Q: What surface does this minibinder cover on its target, a DUF1934 domain-containing protein from Bombilactobacillus?

Target: MERNAQNVQVHLKTQVVQDGEINNYHVDQAGEVVRLGDKLYIRYQEAPAEQENENVKVIVKIDSDNQISIKRKVGNNLTTNMVFNQLAEQNFDYQTAFGALKLVSRTKKLNVLVAKAPFSGQIDLDYSLHSGDNLIGDYKLQLIFS

Starting binder: DEEERLLRRFRRMYKIVKEVLRRYRRRRRRRGRKRSEAELIVALAEDVFYFLFGFPLSPSQIKKAEKIVKKML

This is the structural model for those sequences.
Amino acid sequence: MERNAQNVQVHLKTQVVQDGEINNYHVDQAGEVVRLGDKLYIRYQEAPAEQENENVKVIVKIDSDNQISIKRKVGNNLTTNMVFNQLAEQNFDYQTAFGALKLVSRTKKLNVLVAKAPFSGQIDLDYSLHSGDNLIGDYKLQLIFS
Amino acid sequence: DEEERLLRRFRRMYKIVKEVLRRYRRRRRRRGRKRSEAELIVALAEDVFYFLFGFPLSPSQIKKAEKIVKKML
């Protein structure tokens, strides 16, 4: 089992569709990829706002061809672990300072490609989020590391 | 424009999170200083806006947020 972390650049794009409005978000950050057994972990931090000392730490775990998780940690206290499984809905709690928001993810597409030479990878994830009967939005996420 | 788009996003967020805020207020009803509904909505938005809409609030949007939320209420 390899323990070596490799330095990579992480490019993340997310398209969010809500009520016909399209919004796009992107992140471009240095990060690491760690291989443990047959799992890959992509770690990066979102840049803090200019006045904040706390970063948001993100870990993307590639579990299998059908499942990834995205763990988002703010400071030392607020952790949300989102799970996306192509075969089944996943329930999770989004942790806020005011209590947990109970959500459901529905994965429409999950594609993962990892290349060895040069080492790089791409995750394409299409999903929707729901709160009870409410559709929050449709999301198209692409993460590239190289 | 930016203000109108932000107002629509706050309305959508509030629809999704108002049960969380209701429960929070019930637990906190004996506290001394009582935050207004607008103050709570802005504080929650700083936490969840990225997650719900794919991007965080900018410093400019935060400065405008309480005024915008008061129009919503």

A: It covers mostly strands, where target M82, F92, Y94, L101, L103, L129 and I136 form a hydrophobic patch. Target F98 sits in a loop, and Q18, D19, E21 and N23 make a polar, acidic edge. The binder meets this surface mainly with helices 1 and 2. All structures and outcomes here are computed, and none is measured.

Q: What does R12D+I16G do in the binder's helix 1?

A: It ranks far worse than the starting design, which remains the baseline. R12 forms a salt bridge with target D19, and I16 rests against target L101 and I136. The mutant cannot be placed reliably, but aspartate probably repels D19, while glycine removes packing and may loosen the helix.

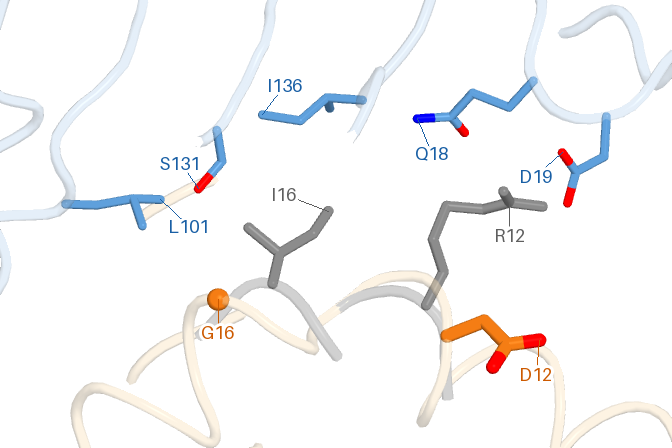
R12D+I16G is laid onto the earlier pose near target D19, L101 and I136, with old side chains gray, new ones orange and target residues blue. Only one of the repeated predictions is pictured each time, with dashes for its possible hydrogen bonds; the description keeps to bonds found in a majority of the models.

Q: And R9Q+L52I?

A: The pair is predicted to be tolerated, ranking about level, so the baseline stays. In helix 1, Q9 loses arginine's hydrogen bond to target N23. In helix 2, the similarly sized I52 keeps leucine's packing against target I136 and its backbone hydrogen bonds to target Q18 and Y139.

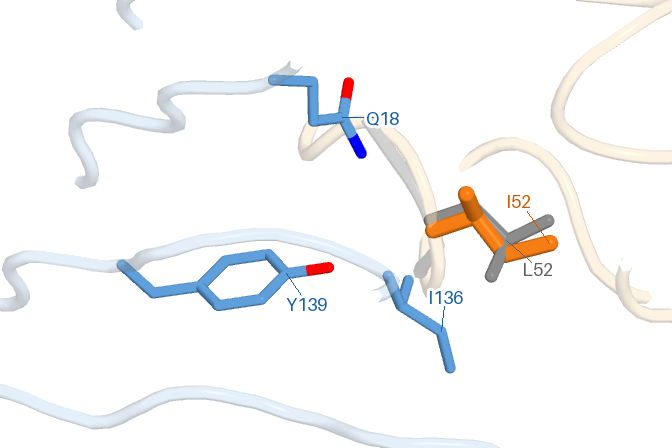
L52I is shown with target Q18, I136 and Y139.

Q: What about L40M+P59F?

A: This mutant comes out ahead in the prediction and becomes the baseline. M40 in helix 2 lies against target F98, as leucine does, while F59 in helix 3 only grazes target E50. Binder L21 gains contact with F98, and binder R27 loses its hydrogen bond to that residue's backbone. A snugger enclosure of the ring may help, though neither edit is isolated.

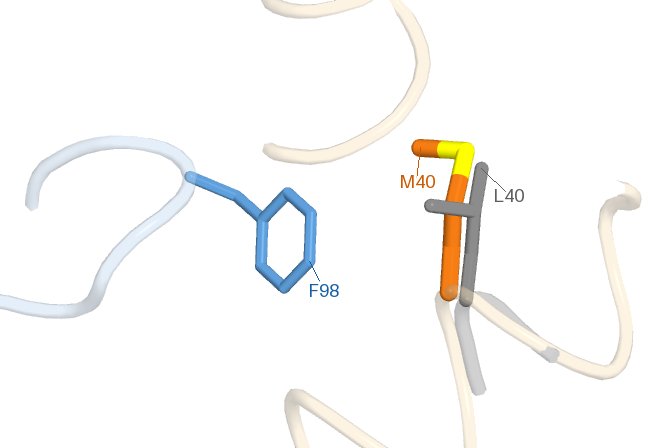
L40M appears beside target F98.

Q: How does I16L+R27Q+R35Q+F51Y fare?

A: It underperforms severely in silico, with no dependable pose. In the baseline, I16 contacts target I136, both arginines skim target F98, and F51 in helix 2 nestles among target M82, F92, Y94, L103 and L129. Burying a hydroxyl there could be costly, but the other edits may contribute.

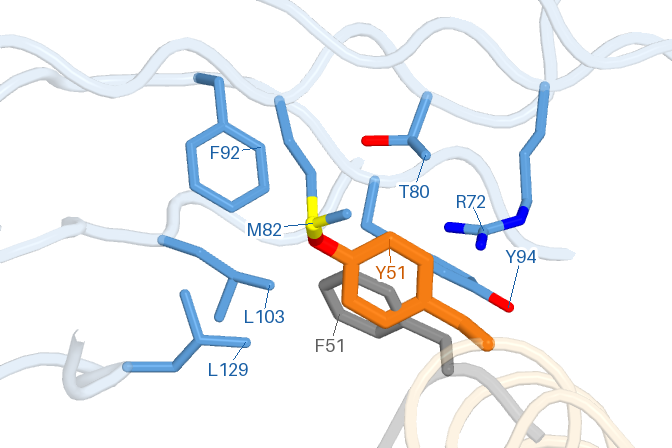
F51Y is shown with target M82, F92, Y94, L103 and L129.

Q: What happens with F51L+L52M?

A: The modelled interaction gets much weaker, and the binder's placement becomes uncertain. Both side chains stay hydrophobic, so shape probably matters: leucine lacks the broad ring that fills the target's pocket, and methionine may sit differently against target I136.

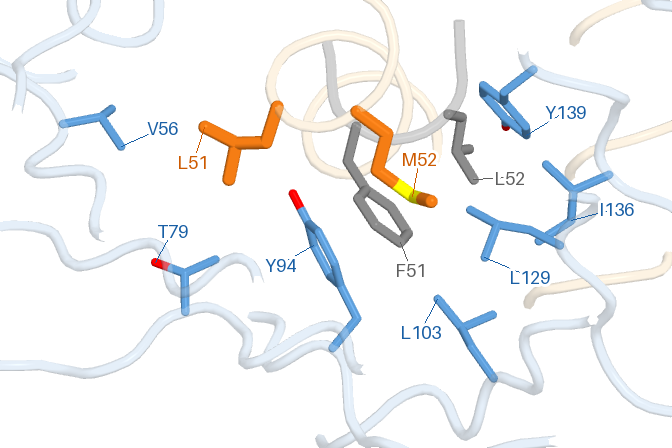
F51L+L52M appears with target Y94, L103, L129, I136 and Y139.

Q: And R5A+L52F?

A: It ranks far worse. Position 5 in helix 1 has no lasting target contact before or after. F52 keeps leucine's contacts and adds target L101, so the contacts don't explain the drop, although the larger ring might crowd the site.

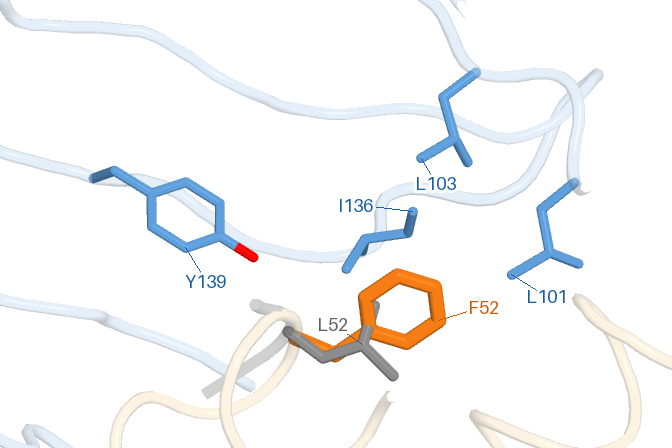
L52F is drawn with target L101, L103, I136 and Y139.

Q: What comes of R12H+F53E?

A: This mutant falls far behind in the prediction, and its pose shifts. H12 packs against target I136 but loses the salt bridge to target D19. At the end of helix 2, E53 hydrogen-bonds to target Q18, where phenylalanine supplies packing. Removing a positive charge and adding a negative one probably suits this acidic edge poorly.

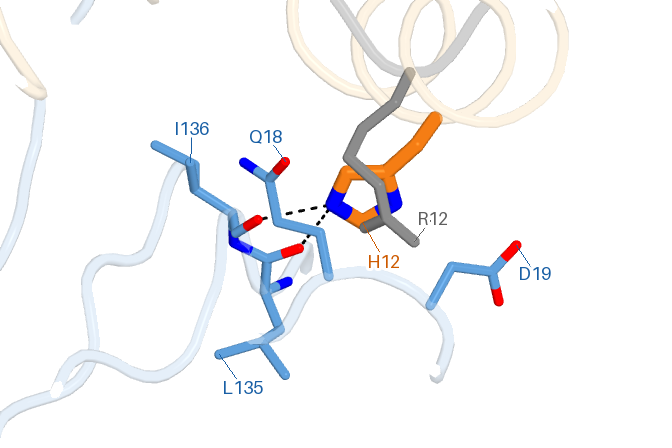
R12H is shown with target Q18, D19, L135 and I136.

Q: How about L44F+L52S?

A: It is predicted to be highly damaging, and no reliable pose emerges. In helix 2, L44 normally touches target T96 and F98, where phenylalanine may be too bulky. Small, polar serine would also give up leucine's hydrophobic contact with target I136.

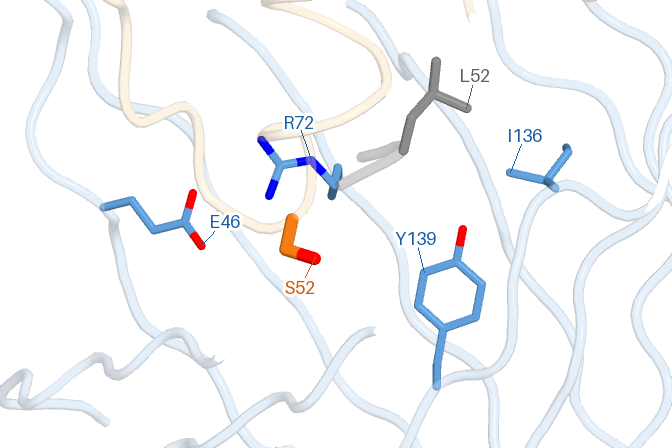
L52S is laid onto the earlier pose, with target E46, R72, I136 and Y139.

Q: What do the loop edits R35E+P56G do?

A: The mutant ranks worse. E35 loses a faint contact with target F98, and G56 loses proline's packing against target Y25. Binder D47 also rearranges its contacts. Glycine may leave the loop too flexible as well as removing contact surface.

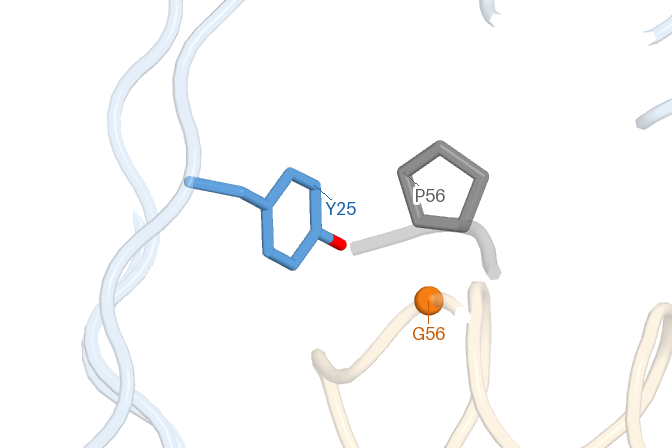
P56G appears beside target Y25.

Q: And V17A+F51V?

A: It underperforms by a wide margin in silico and has no trustworthy pose. Both edits shrink hydrophobic side chains: V17 in helix 1 meets target L101, and F51 occupies the pocket, which valine probably cannot fill.

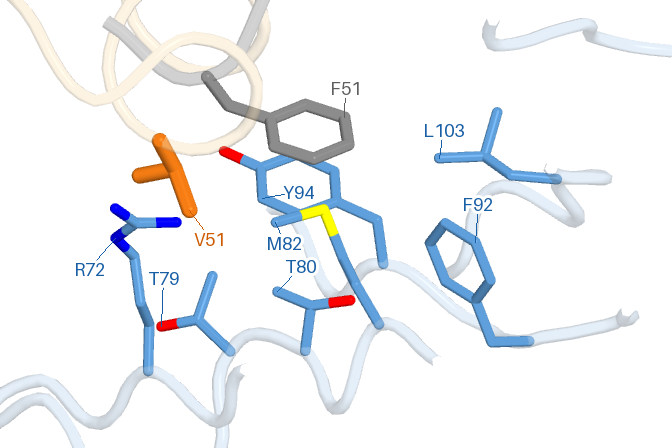
F51V is drawn with target M82, F92, Y94 and L103.

Q: What about V48L+Y50K in helix 2?

A: It outperforms the baseline in silico, and both edits carry forward. L48 keeps valine's contact with target Y94. K50 still lies along target Y25 but replaces tyrosine's hydrogen bond to target E46 with a salt bridge. Charge pairing, fuller packing or both could account for the gain.

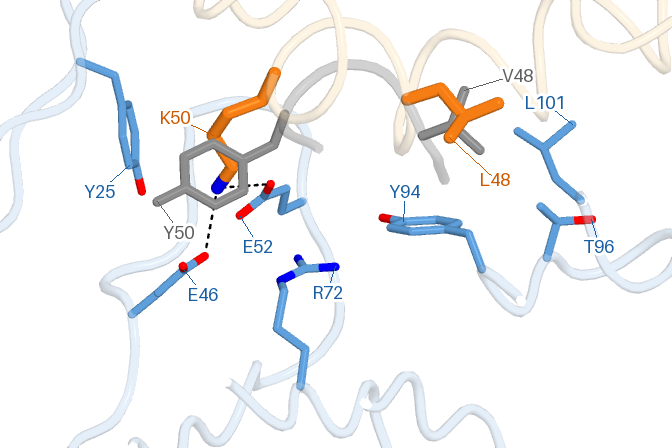
V48L+Y50K is shown with target Y25, E46, Y94 and L101.

Q: How does R9H+A43E+E46V+F53Y compare?

A: The modelled interaction gets stronger, making this the baseline. H9 hydrogen-bonds to target E21 in place of arginine's salt bridge. In helix 2, E43 retains contact with target F98, and Y53 with target Q18 and N23. Binder position 46 goes from brushing target Q51 to brushing target E50 and E52, so removing its charge may ease repulsion. No single edit can take the credit.

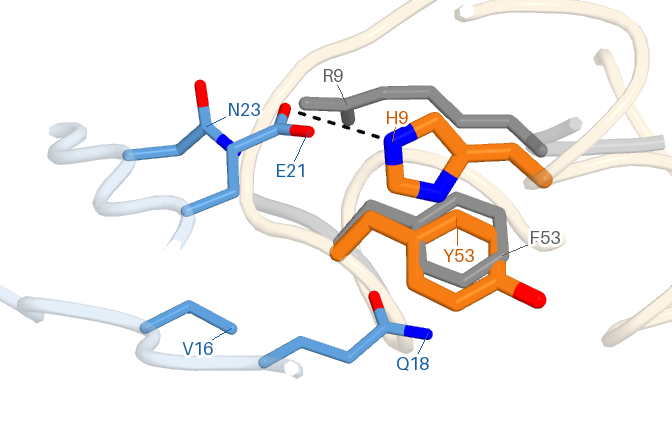
R9H+F53Y appears with target V16, Q18, E21 and N23.

Q: And L21I+A45L?

A: It comes out far behind in the prediction. I21 in helix 1 loses leucine's contact with target F98, while position 45 in helix 2 stays off the interface. Binder V17 also loses target L101, and binder F51 loses target F92. Altered branching or added bulk may disturb how the helices sit.

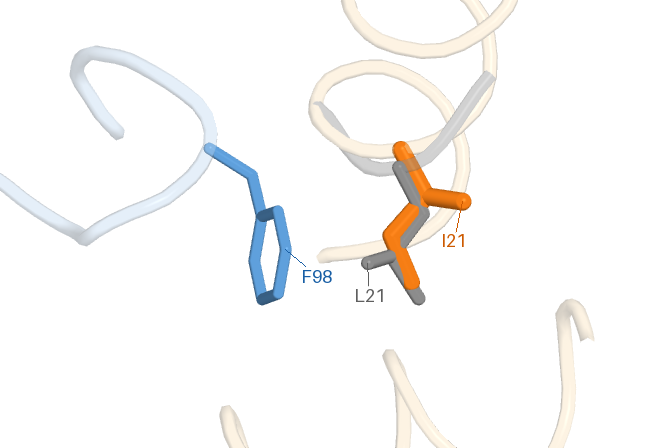
L21I is drawn with target F98.

Q: What does V20I+I62K change?

A: It ranks about the same and is not kept. In helix 1, V20 touches target F98, G99 and L101, whereas I20 retains only L101. In helix 3, K62 loses a marginal contact with target Q51. A new backbone hydrogen bond from binder F59 to target E50 may compensate.

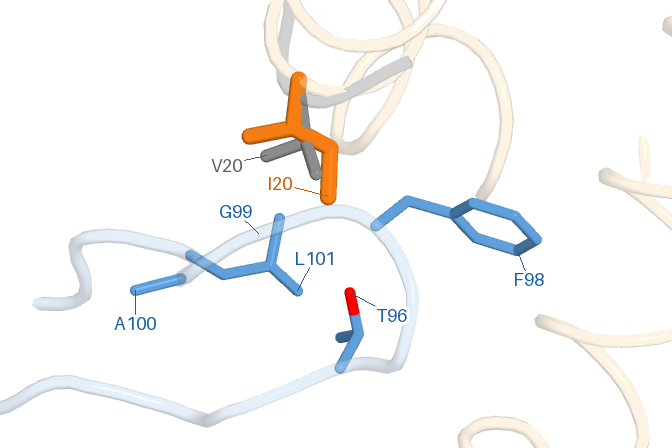
V20I is shown with target F98, G99 and L101.

Q: How about R12P+I16M+D47M+G54E?

A: The combination is predicted to be very damaging. P12 loses the salt bridge to target D19 and probably distorts helix 1, while M16 keeps isoleucine's partners. M47 in helix 2 trades a hydrogen bond to target Y94 for packing against target T96. In the loop, E54 leans on target Y25, which glycine only skims.

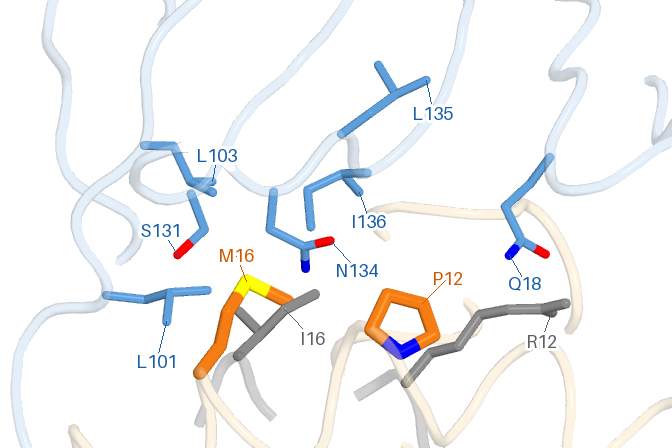
R12P+I16M appears with target Q18, L101, S131, N134 and I136.

Q: And K50N+F51Y?

A: It underperforms in silico. N50 loses both the salt bridge to target E46 and the packing against target Y25. Y51 contacts target V56 instead of the pocket, again suggesting that a hydroxyl fits poorly there.

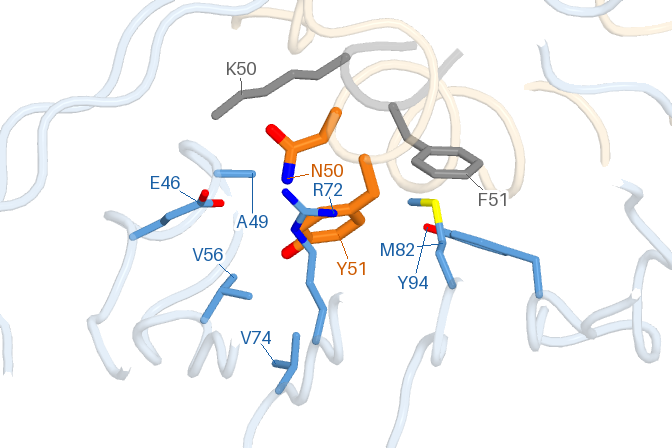
K50N+F51Y is drawn with target E46, A49, V56, M82 and Y94.

Q: Which design ranks best overall?

A: The one carrying R9H+L40M+A43E+E46V+V48L+Y50K+F53Y+P59F, which ranks far better than the start in the prediction.

Its sequence: DEEERLLRHFRRMYKIVKEVLRRYRRRRRRRGRKRSEAEMIVELAVDLFKFLYGFPLSFSQIKKAEKIVKKML

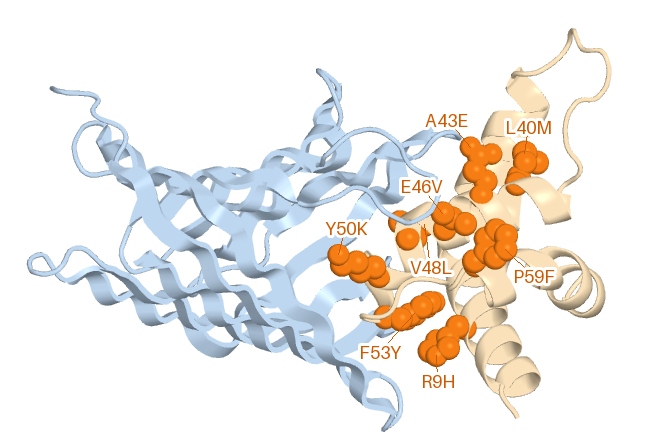
The final complex shows the target in pale blue and the binder in pale orange, with side chains that differ from the start as orange spheres.

Q: What does this target want from a binder?

A: The predictions favor a closely fitted hydrophobic center: phenylalanine at binder position 51 in the pocket, leucine or isoleucine at 52 against target I136, and leucine at 48 against target Y94. Binder I16, V17 and V20 cover target L101, while binder L21, Y24, M40 and L44 surround target F98.

Around that center, they favor positive charges facing the target's acids, with binder R12 at target D19 and binder K50 at target E46. They also favor keeping an aromatic residue at binder 53 against target Q18, and the hydrogen bond from binder D47 to target Y94.

They disfavor smaller or hydroxyl-bearing residues at binder 51, aromatic or small polar ones at 52, acids at 12 or 53, glycine or proline within helix 1, and glycine at 56. Because every mutant combines edits, these preferences for individual positions remain inferences.